# Substitutions in a minibinder against a metal-binding protein

The target is a metal-binding protein from Pseudomonadota, possibly a single domain of it.

Target sequence: MQQLDPKPTDDAVPPEAAPPVAEATAVPAVTLFVCSSCKAADAEPGTPPAGQSLLAATQTEAAGDDTFAVHEVKCLANCKRGLSAALVRTGGWSYVFGDLDAASAPDLVAGARLFTGSTDGLLPWRGRPDALKRGMVARIPPLPSP

Starting minibinder sequence: GLAEFFESDEGLRKFIKMFQRNGGNPYLSPKKRKKYAKEMSKLASFEGVNEDEVYDALKERLRNAGYKPHEIEEMYLFLYQIIQEVLQ

Predicted structure:
Amino acid sequence: MQQLDPKPTDDAVPPEAAPPVAEATAVPAVTLFVCSSCKAADAEPGTPPAGQSLLAATQTEAAGDDTFAVHEVKCLANCKRGLSAALVRTGGWSYVFGDLDAASAPDLVAGARLFTGSTDGLLPWRGRPDALKRGMVARIPPLPSP
Amino acid sequence: GLAEFFESDEGLRKFIKMFQRNGGNPYLSPKKRKKYAKEMSKLASFEGVNEDEVYDALKERLRNAGYKPHEIEEMYLFLYQIIQEVLQ
Repeated sequence: MQQLDPKPTDDAVPPEAAPPVAEATAVPAVTLFVCSSCKAADAEPGTPPAGQSLLAATQTEAAGDDTFAVHEVKCLANCKRGLSAALVRTGGWSYVFGDLDAASAPDLVAGARLFTGSTDGLLPWRGRPDALKRGMVARIPPLPSP
Repeated sequence: GLAEFFESDEGLRKFIKMFQRNGGNPYLSPKKRKKYAKEMSKLASFEGVNEDEVYDALKERLRNAGYKPHEIEEMYLFLYQIIQEVLQ
């Protein structure tokens, strides 16, 4: 017996059967958002936001690595604990970080790579850069399964 | 040391009860950090603490006791705040 498909109605064009996460042309499972408008806590008025420097450094640090994406976000509403970033994973937890500085780009990229290799949807604690332990502002659970 | 504390059944039980007394909540206010840091310091030595060893010991014991990965992360976050309070 073969299986048959139970249903043909329709369907909606799939949600395609969950595509393999290894598909290189698909959107990476992990995205690192870097706030570009955040200022250092001690910034003098009129100086450019240090978040612009962190974003640029993060893009440079991640250059050539297609296993995660780096995106600018103008504001994560966390400027009192700036600088700020977030790690978001399809099917996994999301994390918001504060208290970063312009030199944090290697830590953010290391965190993104660590998250990319995760198998349980969590950002692993072991191996996590200290800046991403001390600066963890929020942990957001995965979307509920239907 | 602290890692050995979590490898003992008595140590693990005392830690789990401590977390439960905090409502199963990883968050510790400054006052509670000092309270639990004092309590943990009476139960185990923090001299030469190696965070990776402590994490590995606690994770293995909680996993074997049936806790899910996200629960283990919360319980370790509770402990992490205590470790930082003791070491500062």

Every structure and binding outcome here comes from a computed prediction of the interface, not from measurement.

(1) The first variant makes two substitutions, P69Y and E74Y, in helix 5 of the starting binder, which serves as the reference until a variant improves on it. P69 grazes target D120 and L122, while E74 forms a salt bridge with target R139. The result is a large predicted loss, and the binder can no longer be placed with confidence. Either the removed charge or the added aromatic bulk could be responsible.

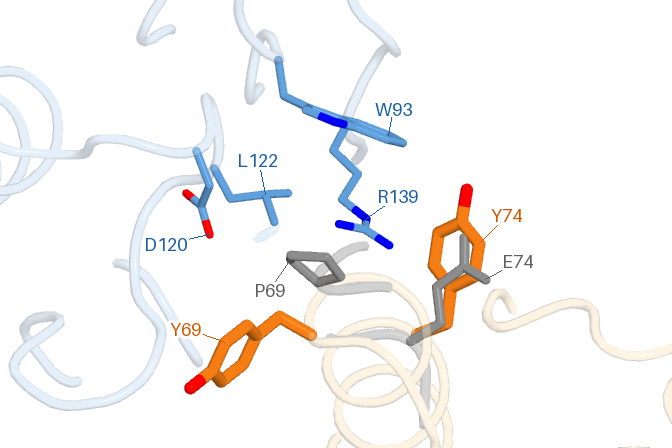
P69Y and E74Y near target W93, D120, L122 and R139, with old side chains in gray, new ones in orange and target residues in blue. Here and below, any dashes link polar atoms that lie close in one sampled model; only those that persist from model to model count as bonds in the text.

(2) Q84R changes a glutamine farther along helix 5 that has no lasting contact with the target. Predicted binding is essentially unchanged, and the substitution is not kept. The arginine finds no steady partner either, which probably explains why its added charge matters so little.

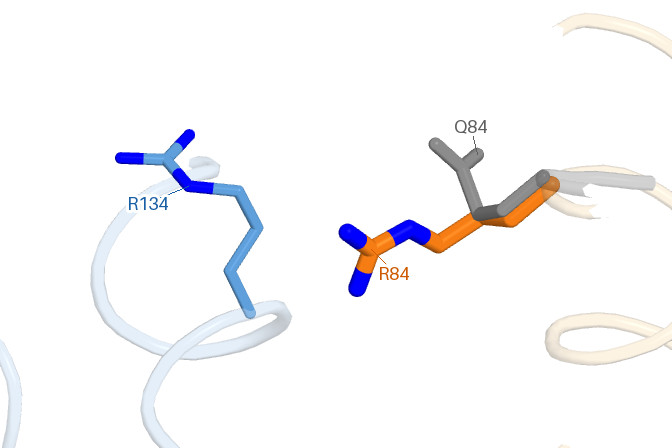
The binder substitution Q84R, shown with target R134.

(3) N25D places a negative charge in a binder loop, at an asparagine that does not consistently touch the target. This variant comes out far behind in the prediction, with no dependable binding geometry. The interface contacts do not explain the result.

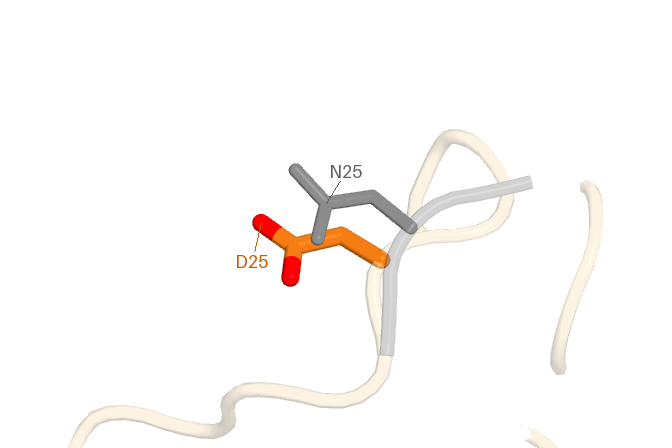
N25D in the binder, with no target residue near enough to be drawn.

(4) Y76V and Y80R replace two tyrosines of helix 5. Both rest against target W125, and Y80 also meets target K133. The variant is predicted to bind much more weakly, and its position on the target is uncertain. Removing two rings from around the tryptophan may be costly, as may bringing an arginine close to a lysine, but the effects cannot be separated.

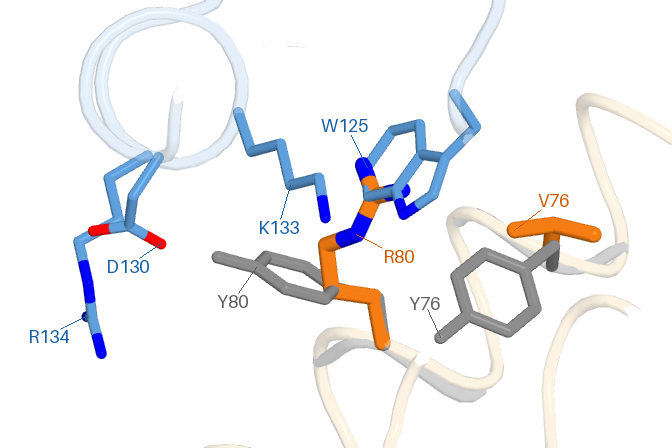
Y76V and Y80R overlaid on the reference pose, with target W125, D130, K133 and R134.

(5) P69F alters only the proline that lightly brushes target D120 and L122. A large predicted loss follows, without a well-defined complex. Both variants with an aromatic residue at this position fare poorly, suggesting that there is little room for a large ring or that proline helps shape this end of helix 5.

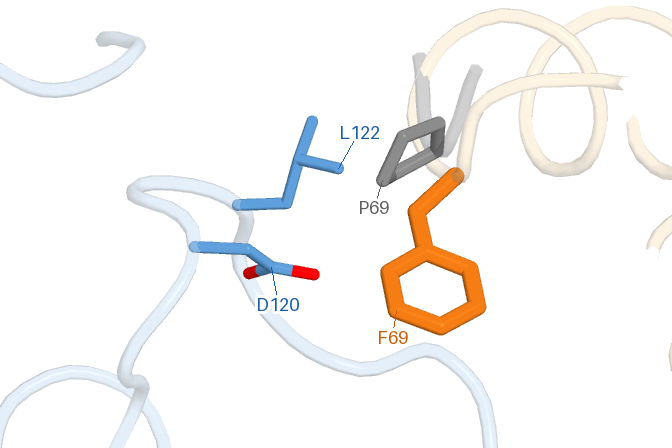
P69F beside target D120 and L122.

(6) D56R reverses the charge of a helix 4 aspartate that lies against target R126 and forms a salt bridge with it. The variant comes out behind in the prediction. No reliable pose is available to inspect, but the likely cause is that an attractive pair becomes two mutually repelling arginines.

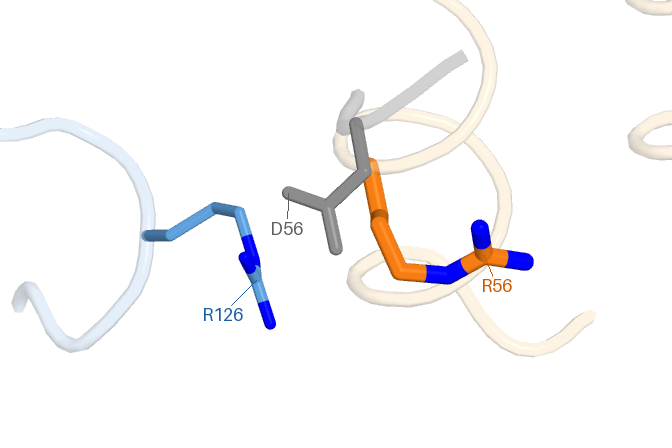
D56R next to target R126.

(7) E73F replaces a helix 5 glutamate that forms salt bridges with target R128 and R139 and also lies along the latter. Binding is predicted to be much weaker, and no convincing bound arrangement emerges. Phenylalanine offers neither a charge nor hydrogen-bonding oxygens, so the two arginines presumably lose a polar partner.

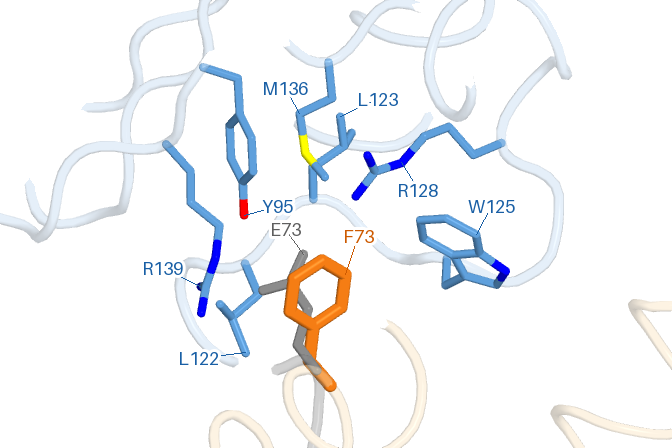
E73F among target Y95, L122, L123, W125, R128, M136 and R139.

(8) E73Y puts tyrosine in place of the same glutamate, the partner of target R128 and R139. This too gives a large predicted loss and leaves the binder's placement unresolved. A hydroxyl at the tip of a bulky ring appears to be a poor substitute for the carboxylate.

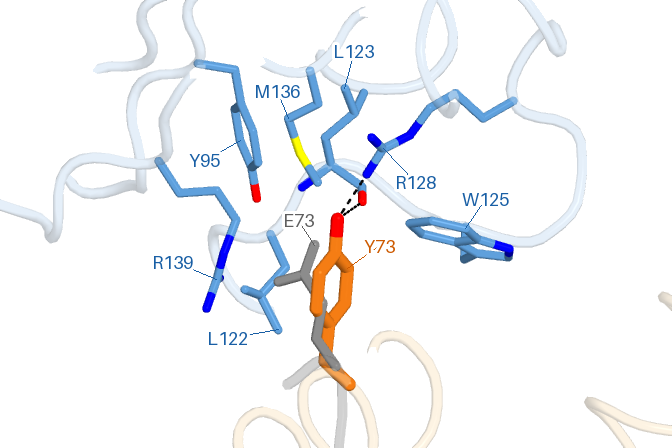
E73Y with target Y95, L122, L123, W125, R128, M136 and R139.

(9) L77A shortens a helix 5 leucine that contacts target W125 and M136. The variant is predicted to bind more tightly and becomes the reference. A77 still touches W125 but no longer reaches M136. Elsewhere, binder E73 gains contact with target Y95, and binder Y55 loses contact with target R126. One interpretation is that the branched shape of leucine fits awkwardly, and that removing it lets the helix settle differently.

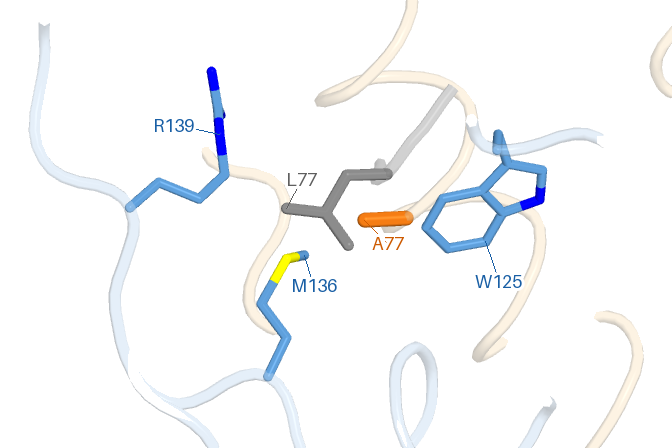
L77A near target W125, M136 and R139.

(10) D56Q and E73Y are made together on the A77 reference. D56 pairs with target R126, while E73 bridges target R128 and R139 and now also hydrogen-bonds to target Y95. In the prediction the variant falls far behind, with no trustworthy pose. E73Y was already damaging alone and could account for this, so the effect of neutralizing D56 remains unknown.

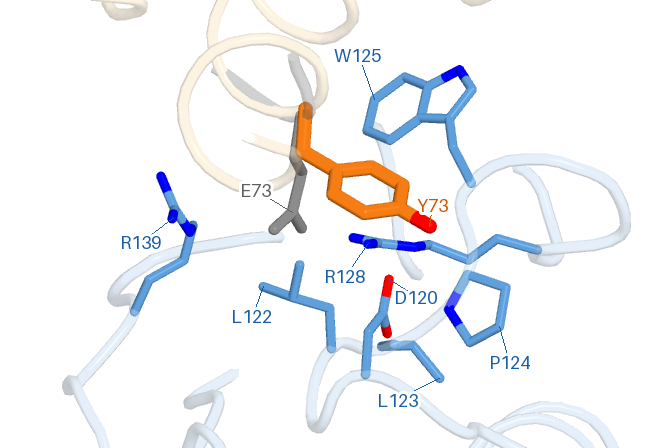
E73Y superimposed on the reference pose, with target residues including L122, W125, R128 and R139.

(11) Y76Q exchanges a tyrosine lying against target W125 for a smaller, flexible glutamine. The outcome is a predicted gain, and Q76 joins A77 in the reference. Glutamine keeps the contact with W125, so an aromatic ring is not required at this position. The contacts do not reveal why it does better.

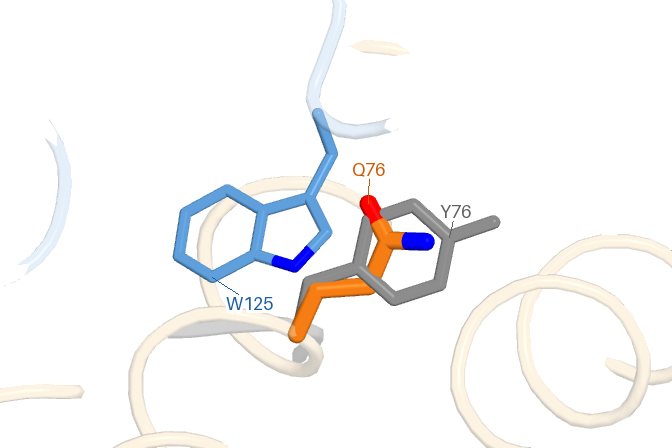
Y76Q against target W125.

(12) Y27H changes a loop tyrosine with no persistent target contact, and A77F enlarges the alanine that touches target W125. The pair comes out ahead in the prediction, and both substitutions are carried forward. H27 makes no steady contact, whereas F77 meets both W125 and target M136. A flat ring may fit these hydrophobic side chains better than the original leucine, which touched them too, although no variant separates its contribution from that of Y27H.

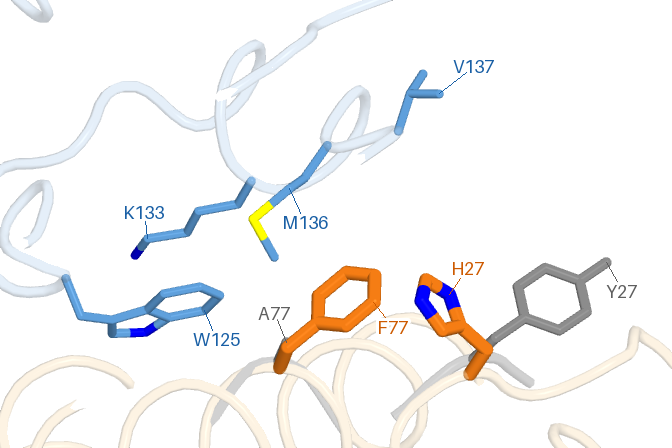
The A77F and Y27H variant, with target W125, K133, M136 and V137.

(13) Y80W replaces a tyrosine that, in the current reference, sits against target W125, D130, K133 and R134 and hydrogen-bonds to D130. The variant is predicted to bind more weakly, so Y80 stays. Tryptophan retains the contacts with W125, K133 and R134 but loses those with D130. This suggests that the tyrosine hydroxyl supplies something that a larger aromatic surface cannot.

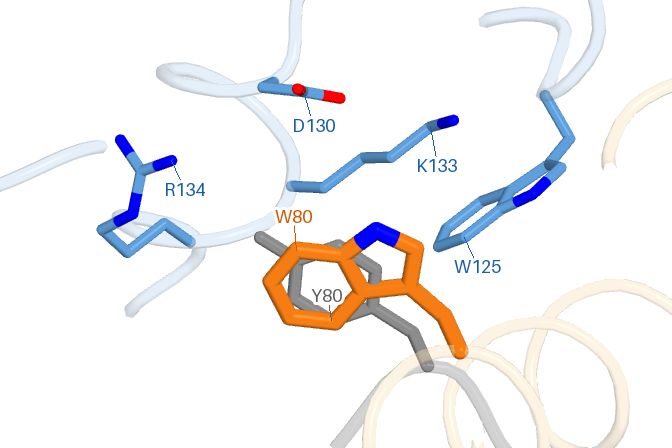
Y80W among target W125, D130, K133 and R134.

(14) E73L introduces leucine at the glutamate that links target Y95, R128 and R139. The predicted loss is large. L73 instead contacts target L122 and W125, and the binder shifts: its D56 no longer rests against target R126, and its H70 loses a backbone hydrogen bond to R139. The polar bonds at position 73 therefore seem to help hold the wider interface in register.

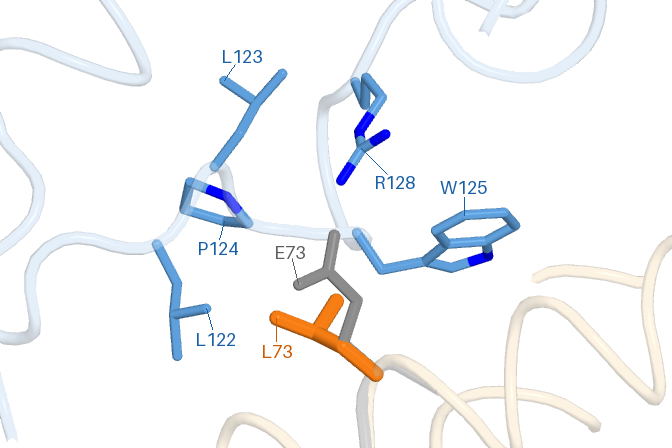
E73L with the reference binder overlaid on the variant's pose, showing target L122, L123, P124, W125 and R128.

(15) H70I changes the helix 5 histidine that lies against target W93 and L122 and makes the backbone hydrogen bond to target R139. The variant ends up far behind the reference in the prediction. Isoleucine still touches W93 and L122, but the hydrogen bond is gone, and binder E73 loses its packing against target Y95 and R139. Hydrophobic contact alone appears insufficient at position 70.

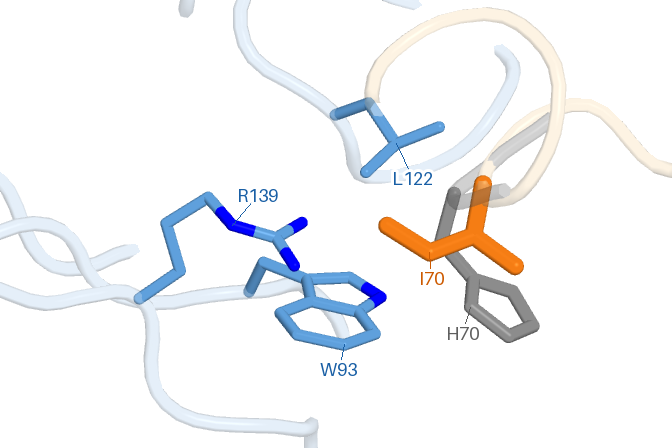
H70I beside target W93, L122 and R139.

(16) E73K reverses the charge of the glutamate that hydrogen-bonds to target Y95 and pairs with target R128 and R139. Much weaker binding is predicted, and the binder has no clear position on the target. Repulsion between the lysine and the two arginines is a likely cause, on top of the loss of the salt bridges.

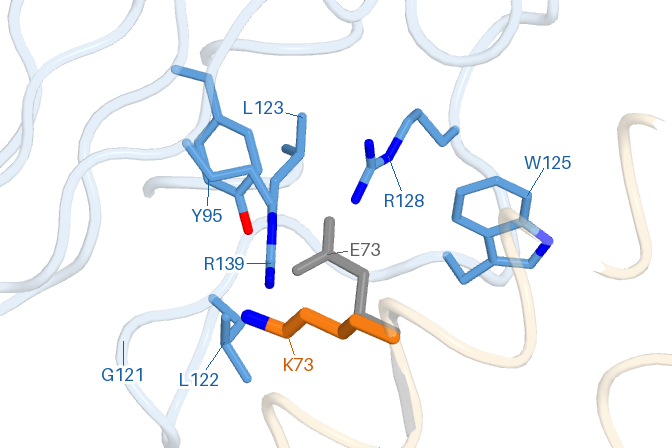
E73K laid over the reference pose, with target residues including Y95, W125, R128 and R139.

(17) H70N and E73Q put amide side chains at neighboring sites on helix 5. On the target, H70 contacts W93, L122 and R139, and E73 engages Y95, R128 and R139. The variant is about level in the prediction, and the reference is retained. N70 keeps the contacts with W93 and L122 and hydrogen-bonds to R139. Q73 touches L122 and hydrogen-bonds to R128 and the backbone of target L123, while binder E74 stops packing against R139. These hydrogen bonds plausibly offset the missing salt bridges, making a charge at position 73 dispensable, at least alongside N70.

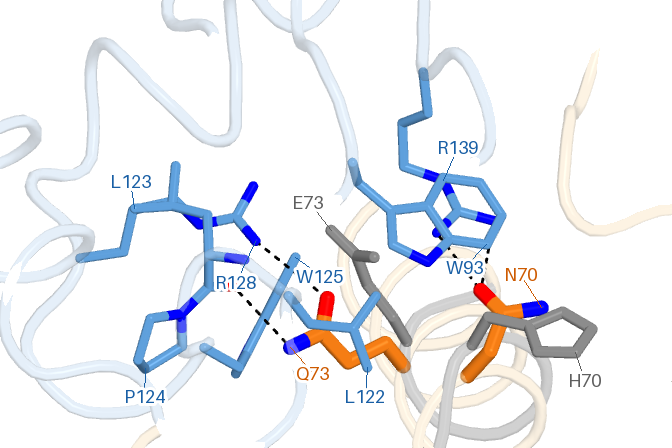
H70N and E73Q with target W93, L122, L123, P124, W125, R128 and R139.

(18) Y55R replaces a helix 4 tyrosine that leans on target W125. It brings a large predicted loss, and the complex cannot be modelled with confidence. Arginine probably covers the tryptophan less well, and it adds positive charge near a target surface already rich in basic residues.

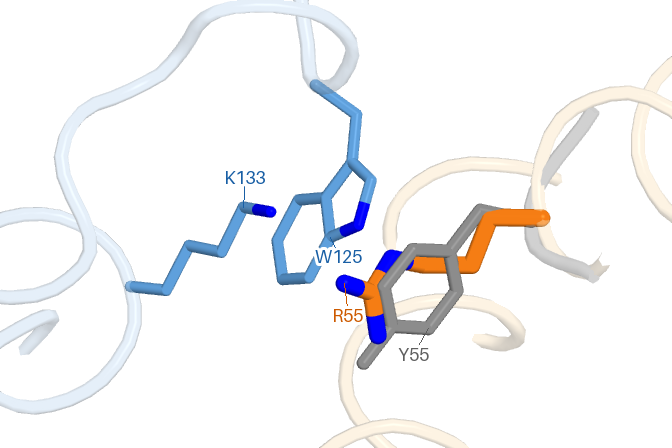
Y55R superimposed on the reference pose, with target W125 and K133.

(19) E73L and Q76N alter the glutamate bonded to target Y95, R128 and R139 and the glutamine resting on target W125. Together they are predicted to weaken binding greatly. N76 still touches W125, while L73 contacts W125 and target L122, the binder shifts, and its H70 loses the backbone hydrogen bond to R139. The resemblance to E73L alone points to leucine as the main cause and leaves the effect of Q76N open.

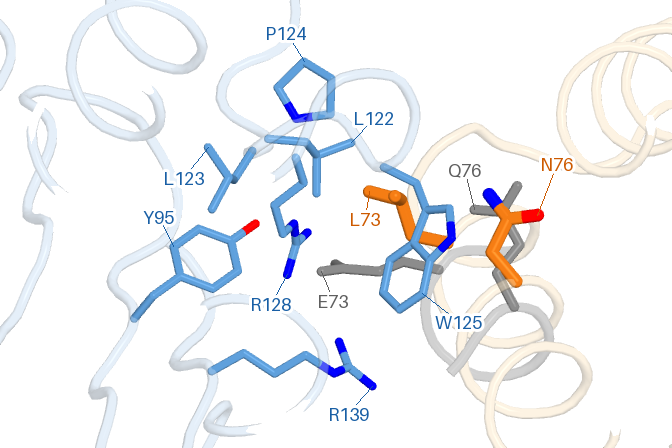
E73L and Q76N with target Y95, L122, L123, P124, W125, R128 and R139.

The best design overall is variant 12, which differs from the start by Y27H, Y76Q and L77F, the last by way of alanine. It is predicted to bind much more tightly than the starting binder, and its interface is modelled with confidence.

Final sequence: GLAEFFESDEGLRKFIKMFQRNGGNPHLSPKKRKKYAKEMSKLASFEGVNEDEVYDALKERLRNAGYKPHEIEEMQFFLYQIIQEVLQ

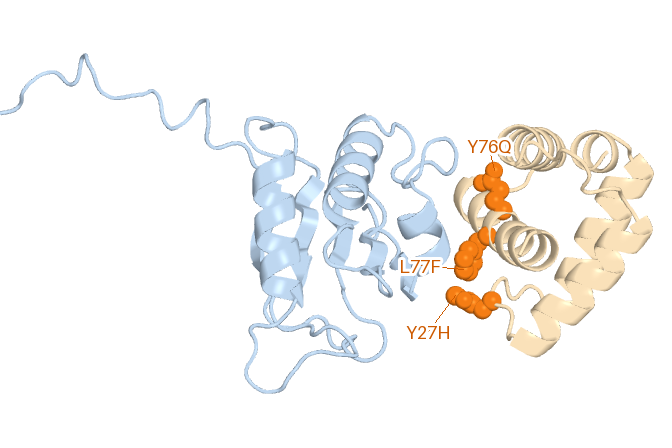
The whole final complex, with the target in pale blue, the binder in pale orange and the side chains that differ from the start as orange spheres.

The predictions favor a binder that uses helices 4 and 5 to surround target W125 and to offer acidic or hydrogen-bonding partners to the nearby arginines. Binder Y55, Q76, F77 and Y80 all meet the tryptophan. Tyrosine is preferred to arginine at 55, and to tryptophan at 80, where it also hydrogen-bonds to target D130. Glutamine does better than tyrosine at 76. At 77, shape seems to matter more than size: alanine outperforms leucine, and phenylalanine, tested only with Y27H, does better still.

On the polar side, binder D52 and D56 pair with target R126, binder E74 pairs with target R139, and binder E73 links target Y95, R128 and R139. Position 73 favors glutamate, with glutamine tolerated alongside N70. Position 70 favors a polar residue that can lie against target W93 and L122 while preserving a hydrogen bond to R139. The predictions disfavor aromatic or aliphatic residues at 73, isoleucine at 70, aromatic rings in place of P69, positive charge at 55, 56 or 73, and, for reasons the contacts do not show, aspartate at loop position 25.